The target is a GAF domain-containing protein from Sphingomonas.

Target sequence: MPDPMMVADEPARQDAVDRLDFRSKRWNDRLQGVVERAAELARTPIGAISIIDRARQWMIAKCGDVDGDVPRALSFCALAIHRPGEALVVPDALRDPRFANNPLVAKTPPIRFYVGIPLVDRGGYPLGALCVIDHEARDSLPDLYDLAALAREAERIFVQPN

Starting nanobody, numbered sequentially along the chain: QVQLQESGGGLVQAGGSLRLSCAASGRISSDYILGWFRQAPGKEREFVATVFWSGGSTVYADFVKGRFTLSRDNAKNMVYLQMNSLKPEDTAVYYCGAESFKGGYINYLRLAYWGQGTQVTVSS

This is the structural model for those sequences.
């Protein structure tokens, strides 16, 4: 099981997050549009963009009812960032040994379905993820190519701050 | 480990139909996805349709939804693409692709296994 608390080059990754300076930025309308389109594309109740900052996940844009600020140790997105260029796919979190005992899966409403696409900076370091989440397990994937295109749109917004 | 071979391409007039077949050989397990992609001359390869090998619903690209139907026959290790109401814009080489998402990760930019492709040409 990948370590949710660090990736292979965590110091460089965290430097990239620090350079983003996401707390001082005003992306709300632009990133909000991306997460809404992601949820619509995937037909999920939740779409979100997360940043993995040190020991915590922060959702800097989201639609739907989800805890946006959680410990990194519990974050699905913290596992997604291990493989930039790949999607983390969890069709049913209750049947996934990595998440079955995660408190976020047992909550009301539960996280059962998750797809996360890492968001990278210009150097390729993963900052967080664009994700879609459902309270019910799914037997199909969303269009990962269109979802990845939305992730690249979010990355372009990151480099064009207000 | 997995080998894929497409067939069923050809020349068809606009409005016509074709059925593409993809024969998979080697070891395919429940944690694979299989699907169809296409590449027109001078363009990037684009997603058409995918399904979990284990079962479940098919996902289609928006541009082909309603005209194409993906099906599979796990007993014969076959995946099919029924293409109806074909348009000249559908002209492309069609590829069967497969990816294991063992460990829960999918390389959505580049699948691990590809067939050699089958040409579909739709004349106006």
């Amino acid at each position: 099981m990948p370590d949710p608390m660090m990736v292979a080059d965590e110091p460089a990754r965290q430097d990239a997050v620090d350079r983003l300076d996401f707390r001082s930025k005003r992306w709300n309308d632009r990133l909000q549009g991306v997460v809404e389109r992601a949820a619509e594309l995937a037909r999920t109740p939740i779409g979100a963009i997360s940043i993995i900052d040190r020991a915590r996940q922060w959702m800097i844009a989201k639609c739907g009812d989800v805890d946006g600020d959680v410990p990194r140790a519990l974050s699905f997105c913290a596992l997604a960032i291990h493989r930039p260029g790949e999607a983390l796919v969890v069709p049913d979190a209750l049947r996934d040994p990595r998440f079955a005992n995660n408190p976020l899966v047992a909550k009301t409403p539960p996280i059962r379905f998750y797809v996360g696409i890492p968001l990278v900076d210009r150097g390729g370091y993963p900052l967080g993820a664009l994700c879609v989440i459902d309270h019910e397990a799914r037997d199909s994937l969303p269009d990962l190519y269109d979802l990845a295109a939305l992730a690249r749109e979010a990355e372009r917004i990151f480099v064009q701050p207000n | 480990q997995v080998q894929l071979q497409e067939s069923g391409g050809g020349l068809v007039q606009a409005g016509g139909s074709l059925r593409l077949s993809c024969a998979a050989s080697g070891r395919i397990s429940s944690d694979y996805i299989l699907g169809w992609f296409r590449q027109a001359p001078g363009k990037e390869r684009e997603f058409v349709a995918t399904v979990f090998w284990s079962g479940g619903s098919t996902v289609y690209a928006d541009f082909v939804k309603g005209r194409f139907t993906l099906s599979r026959d796990n007993a014969k290790n076959m995946v099919y693409l029924q293409m109806n109401s074909l348009k000249p814009e559908d002209t492309a080489v069609y590829y069967c692709g497969a990816e294991s998402f063992k460990g829960g990760y999918i390389n959505y930019l580049r699948l691990a296994y590809w067939g050699q492709g089958t040409q579909v040409t739709v004349s106006s």

All the structures described here, and every gain, loss or tie in binding, are computational estimates rather than measurements.

The first mutant, I33L+Y105F, pushed predicted binding downward. In the parent, I33 in CDR1 only grazed target L141, while Y105 in CDR3 hydrogen-bonded to the backbone of target L79 and packed against R83, E86 and L88. Phenylalanine lacks the hydroxyl for such a bond, but the mutant could not be placed reliably, and neither mutation could be singled out.

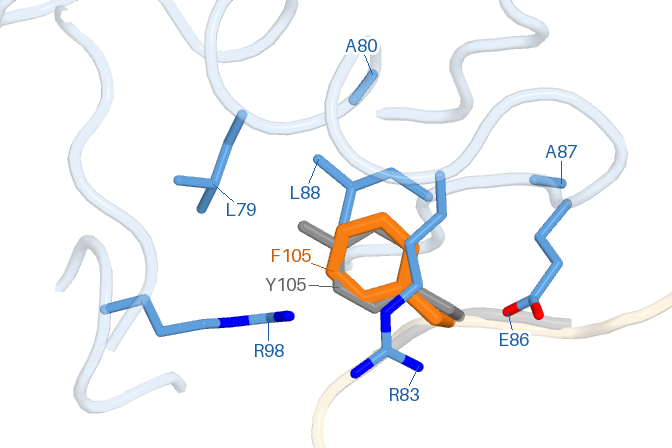
Y105F, with the old side chain in gray, the new one in orange and target residues, including L79, R83, E86 and L88, in blue. Throughout, dashed lines are the polar contacts of just the one model drawn; the text counts only contacts that most of the models share.

With S57L, the computed affinity fell. S57 in CDR2 lay at the fringe of target loop residues D139 and S140, and the mutant had no dependable pose. A larger, nonpolar side chain may have suited this polar edge poorly.

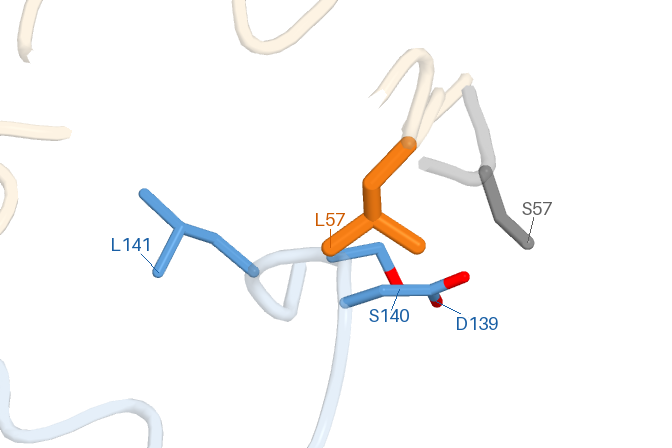
S57L laid onto the parent's pose, beside target D139, S140 and L141.

Applied to the parent, V59T+I106W was predicted to disfavor binding. V59 in CDR2 had rested on target L141, P142 and D143. I106 in CDR3 had paired its backbone with target A87 and packed against V89 and L144. Added polarity at the first site or bulk at the second could have interfered, but the mutant's placement was too uncertain to tell.

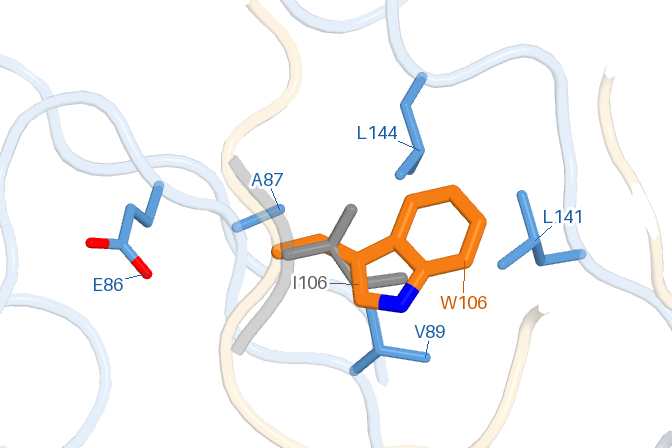
I106W near target A87, V89 and L144.

Following Y105R, modelled binding was essentially unaltered, and the parent was kept. Arginine preserved the packing on target R83, E86 and L88 and hydrogen-bonded to the backbones of both L79 and A80. However, it brought positive charge close to target R83 and R98, and binder V59 and N107 lost their contacts with target L141 and E86, respectively. The gains and costs may have cancelled.

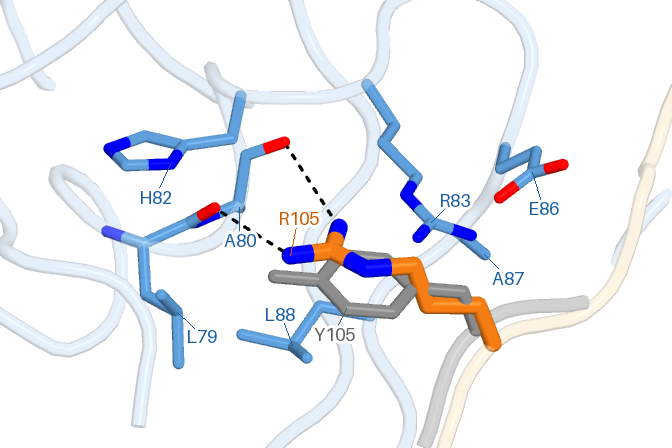
Y105R among target L79, A80, R83, E86 and L88.

F52L+Y105R drove predicted binding down. F52 in CDR2 had covered target D139, S140 and L141, and no trustworthy pose emerged once it shrank and Y105 was replaced. Since Y105R alone had been neutral, the cost seemed to come from F52L or from the combination.

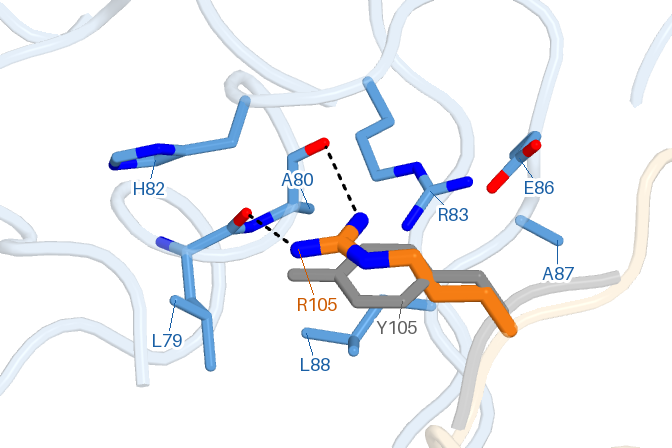
Y105R in the double mutant, with target L79, R83, E86 and L88.

With G103D+Y108F, both in CDR3, the computed affinity stayed about where it was, and so did the parent. D103 kept glycine's backbone hydrogen bond to target R98 and added a salt bridge to R83. F108 still packed on target A87, L144 and A148, but gave up tyrosine's contacts with G85, E86 and I117 and its backbone hydrogen bond to Y145. One mutation plausibly offset the other.

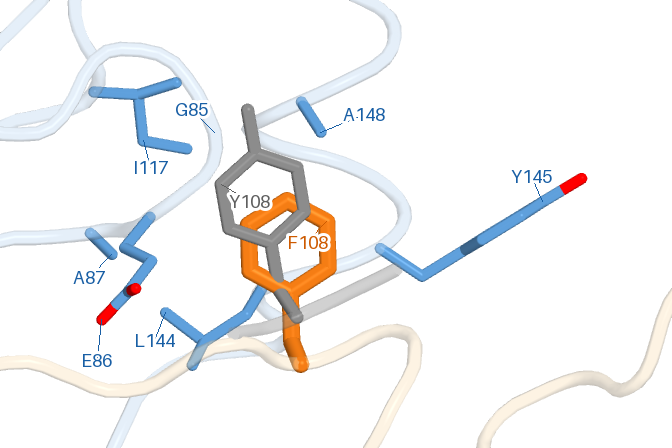
Y108F beside target G85, E86, A87, I117, L144 and A148.

Applied to the parent, F52L+G103D favored binding in the predictions, and this mutant became the new parent. D103 again formed a salt bridge with target R83 while holding the backbone bond to R98. L52 retained only the contact with target L141, which binder V59 no longer touched. Pairing an acid with the target's arginine was the clearest chemical gain, although neither mutation was tested alone.

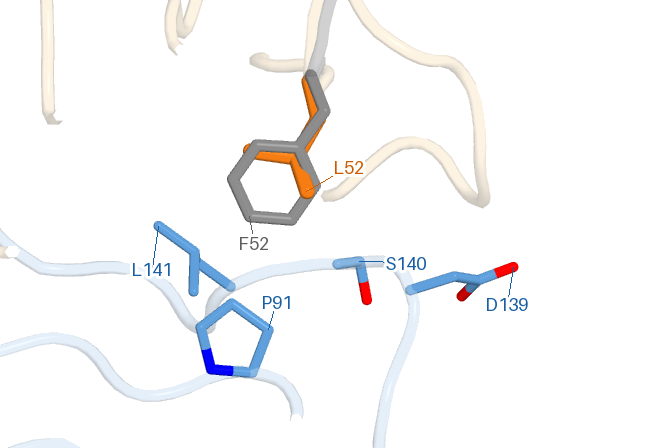
F52L next to target D139, S140 and L141.

Following S100E+F101I, predicted binding was enhanced, and both CDR3 mutations were carried forward. Neither serine nor glutamate at position 100 made a steady target contact. I101 packed on target V89 as phenylalanine had, while binder I106 lost its contact with that residue. These contacts did not account for the improvement.

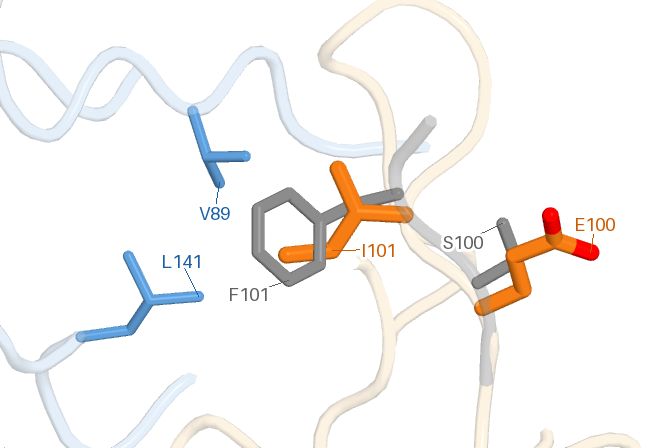
S100E+F101I, with target V89 and L141.

Y105F+Y108F moved computed binding downward. F105 kept its packing and also touched target A80, but lost the hydrogen bond to L79. F108 lost target G85 while gaining L144 and a backbone hydrogen bond to Y145, and binder I106 slipped off target L144. The rings remained engaged, suggesting that one or both hydroxyls mattered.

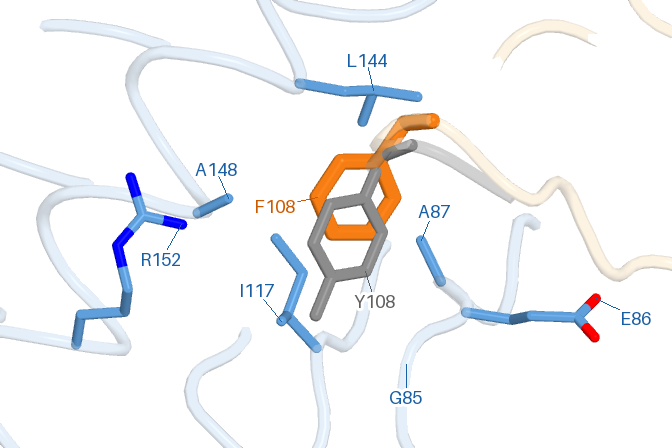
Y108F amid target G85, E86, A87, I117, L144 and A148.

With G56P+Y105W, the predicted affinity fell sharply. P56 in CDR2 packed against target D139, which glycine had only brushed. W105 extended its contacts to target P2 and A87 but made no hydrogen bond to L79. Binder L52 and I101 lost their packing on target L141 and V89, and binder S57 lost a backbone hydrogen bond that it made to target D139 in the parent. A rigid proline or an oversized ring may have displaced these neighbors.

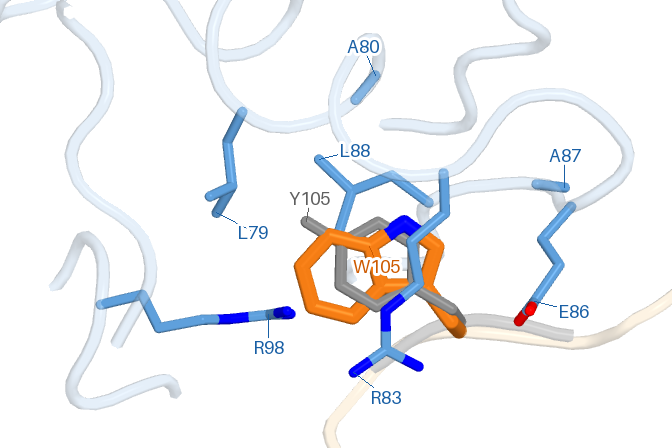
Y105W against target L79, R83, E86, A87 and L88.

Applied to the parent, G56D+L109V was expected to weaken binding. D56 placed a negative charge near target D139, and the shorter V109 in CDR3 scarcely reached target G85, where leucine had packed. The contacts of binder L52 with target L141 and binder S57 with target D139 disappeared again. Repulsion and lost packing were both plausible causes.

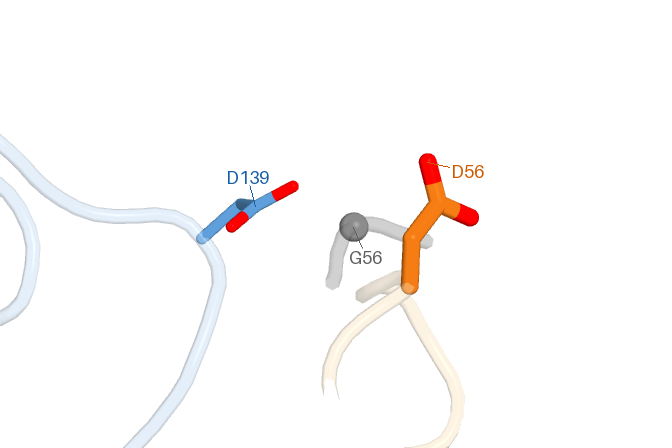
G56D beside target D139.

Following G104F+Y108F, modelled binding was reduced. F104 in CDR3 preserved glycine's backbone pairing with target V89 and added packing on V89, V90, D96 and F99. F108 lost target G85 and E86 but gained L144 and Y145. Elsewhere, binder Y105 traded target E86 for P2, and binder L109 reached target Y145. Backbone hydrogen bonds from binder S57 and D103 to target D139 and R98 vanished, so the extra packing may have come at the expense of polar fit.

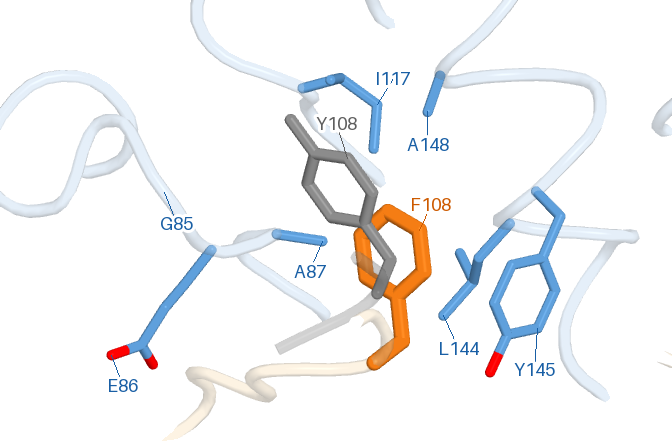
Y108F with target G85, E86, A87, I117, L144 and Y145.

G104F+Y105R sent predicted binding steeply downward. It replaced both the glycine paired with target V89 and the tyrosine bonded to target L79, and no credible pose resulted. Because R105 had been tolerated alone in an earlier parent, bulk at position 104 was a reasonable suspect, though not an isolated one.

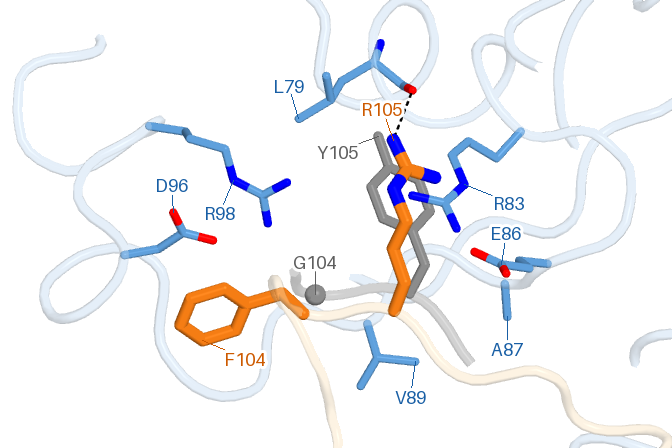
G104F+Y105R near target L79, R83, E86, V89 and R98.

With D103Y+Y105W, the computed affinity dropped heavily. The parent's D103 made a backbone hydrogen bond to target R98, and its Y105 packed between target L79, R83, E86 and L88. The mutant's position on the target was unresolved. Removing the acid and enlarging both side chains may have been more than this arginine-rich patch could accommodate.

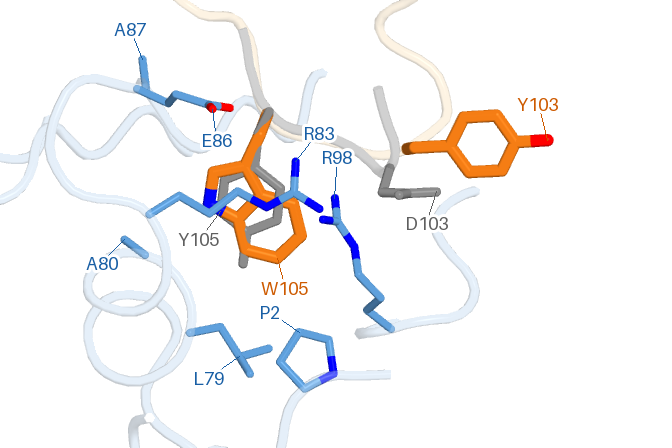
D103Y+Y105W near target L79, R83, E86 and R98.

Applied to the parent by itself, Y108F disfavored predicted binding. The ring kept target A87, I117 and A148 and gained L144, but lost G85 and E86. Every modelled pose with F108 had lost G85, suggesting that the hydroxyl helped this residue span the site. The result also supported the idea that G103D had compensated for Y108F in their earlier, neutral pairing.

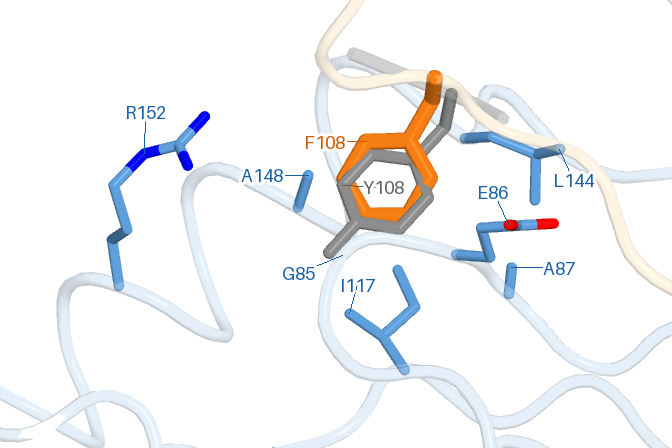
Y108F alone, with target G85, E86, A87, I117, L144 and A148.

Following L34V+K102R, computed binding was enhanced, and the mutant took over as parent. Position 34 in CDR1 had no stable target contact before or after, and R102 in CDR3 only skimmed target R83, as lysine had. A salt bridge appeared between binder framework residue D62 and target R43. The benefit may therefore have been indirect, and it could not be assigned to either mutation.

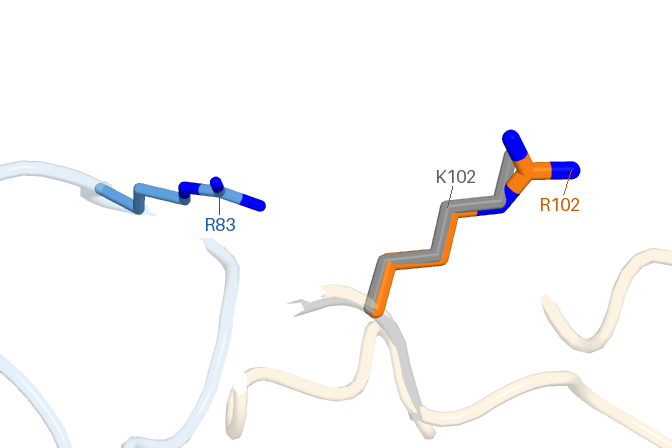
K102R near target R83.

V59Q+G104W pushed predicted binding far downward. In the parent, V59 packed on target P142 and G104 paired with the backbone of target V89. The mutant gave no reliable pose. Every mutant with an aromatic residue at position 104 had fared worse, hinting at limited room there, though each also carried another mutation.

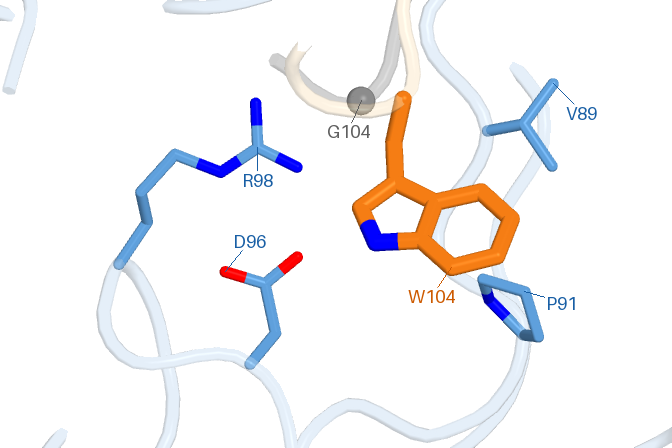
G104W near target V89, P91, D96 and R98.

With I33L, the predicted affinity rose, and the mutation was kept. I33 packed on target L141 in this parent, whereas L33 only lightly touched L141 and L144, so the contacts offered no clear explanation. Its earlier loss alongside Y105F may have reflected that partner or the different parent.

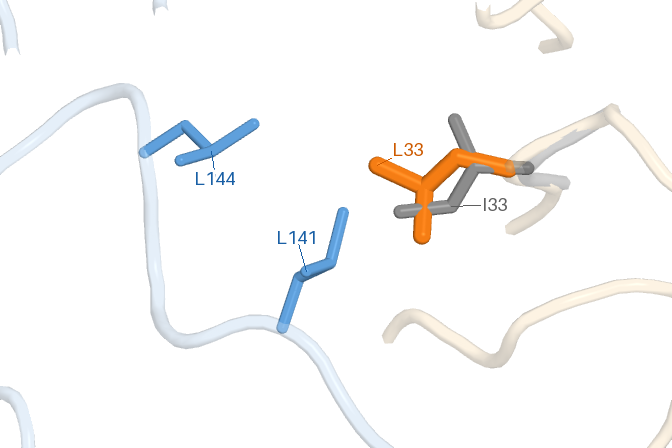
I33L beside target L141 and L144.

This mutant was the best design overall, carrying I33L+L34V+F52L+S100E+F101I+K102R+G103D. It was predicted to bind far better than the starting nanobody, with a confidently modelled interface.

Final sequence: QVQLQESGGGLVQAGGSLRLSCAASGRISSDYLVGWFRQAPGKEREFVATVLWSGGSTVYADFVKGRFTLSRDNAKNMVYLQMNSLKPEDTAVYYCGAEEIRDGYINYLRLAYWGQGTQVTVSS

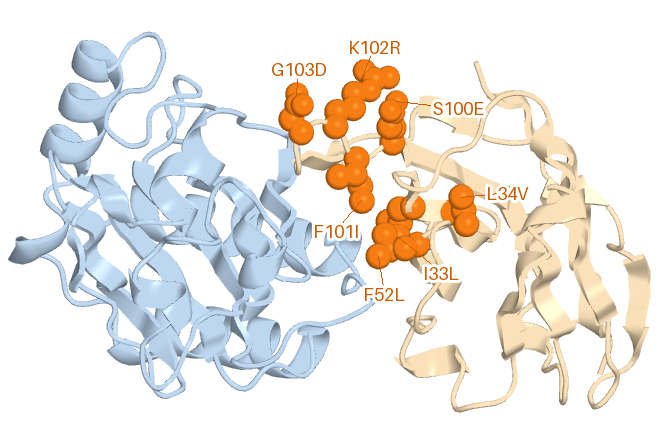
The final complex, with the target in pale blue, the binder in pale orange and the side chains that differ from the start as orange spheres.

For this target, the predictions favored a CDR3 lying along the strand from target E86 to V89, with binder G104 and I106 pairing their backbones with target V89 and A87. They favored keeping glycine at binder position 104, with tyrosine at 105 to bond to the backbone of target L79 and tyrosine at 108 to reach from target G85 to I117 and A148. Arginine at 105 was tolerated alone but brought no gain.

Around this core, the favored design offered acids to target arginines, with binder D103 facing R83 and binder D62 facing R43. Aliphatic binder residues L52, I101, I106 and L109 packed on target L141, V89, L144 and G85, respectively. Binder S57 hydrogen-bonded to target D139, and framework F37 and F47 rested on target Y145 and D143. Leucine was preferred to isoleucine at binder position 33 in the final background, for reasons that remained unclear.

The predictions argued most directly against leucine at binder position 57 and against removing the hydroxyl of binder Y108. On the weaker evidence of double mutants, they also disfavored aromatics at binder positions 103 and 104, phenylalanine or tryptophan at 105, tryptophan at 106, proline or aspartate at 56, polar replacements for V59 and a shorter side chain at 109.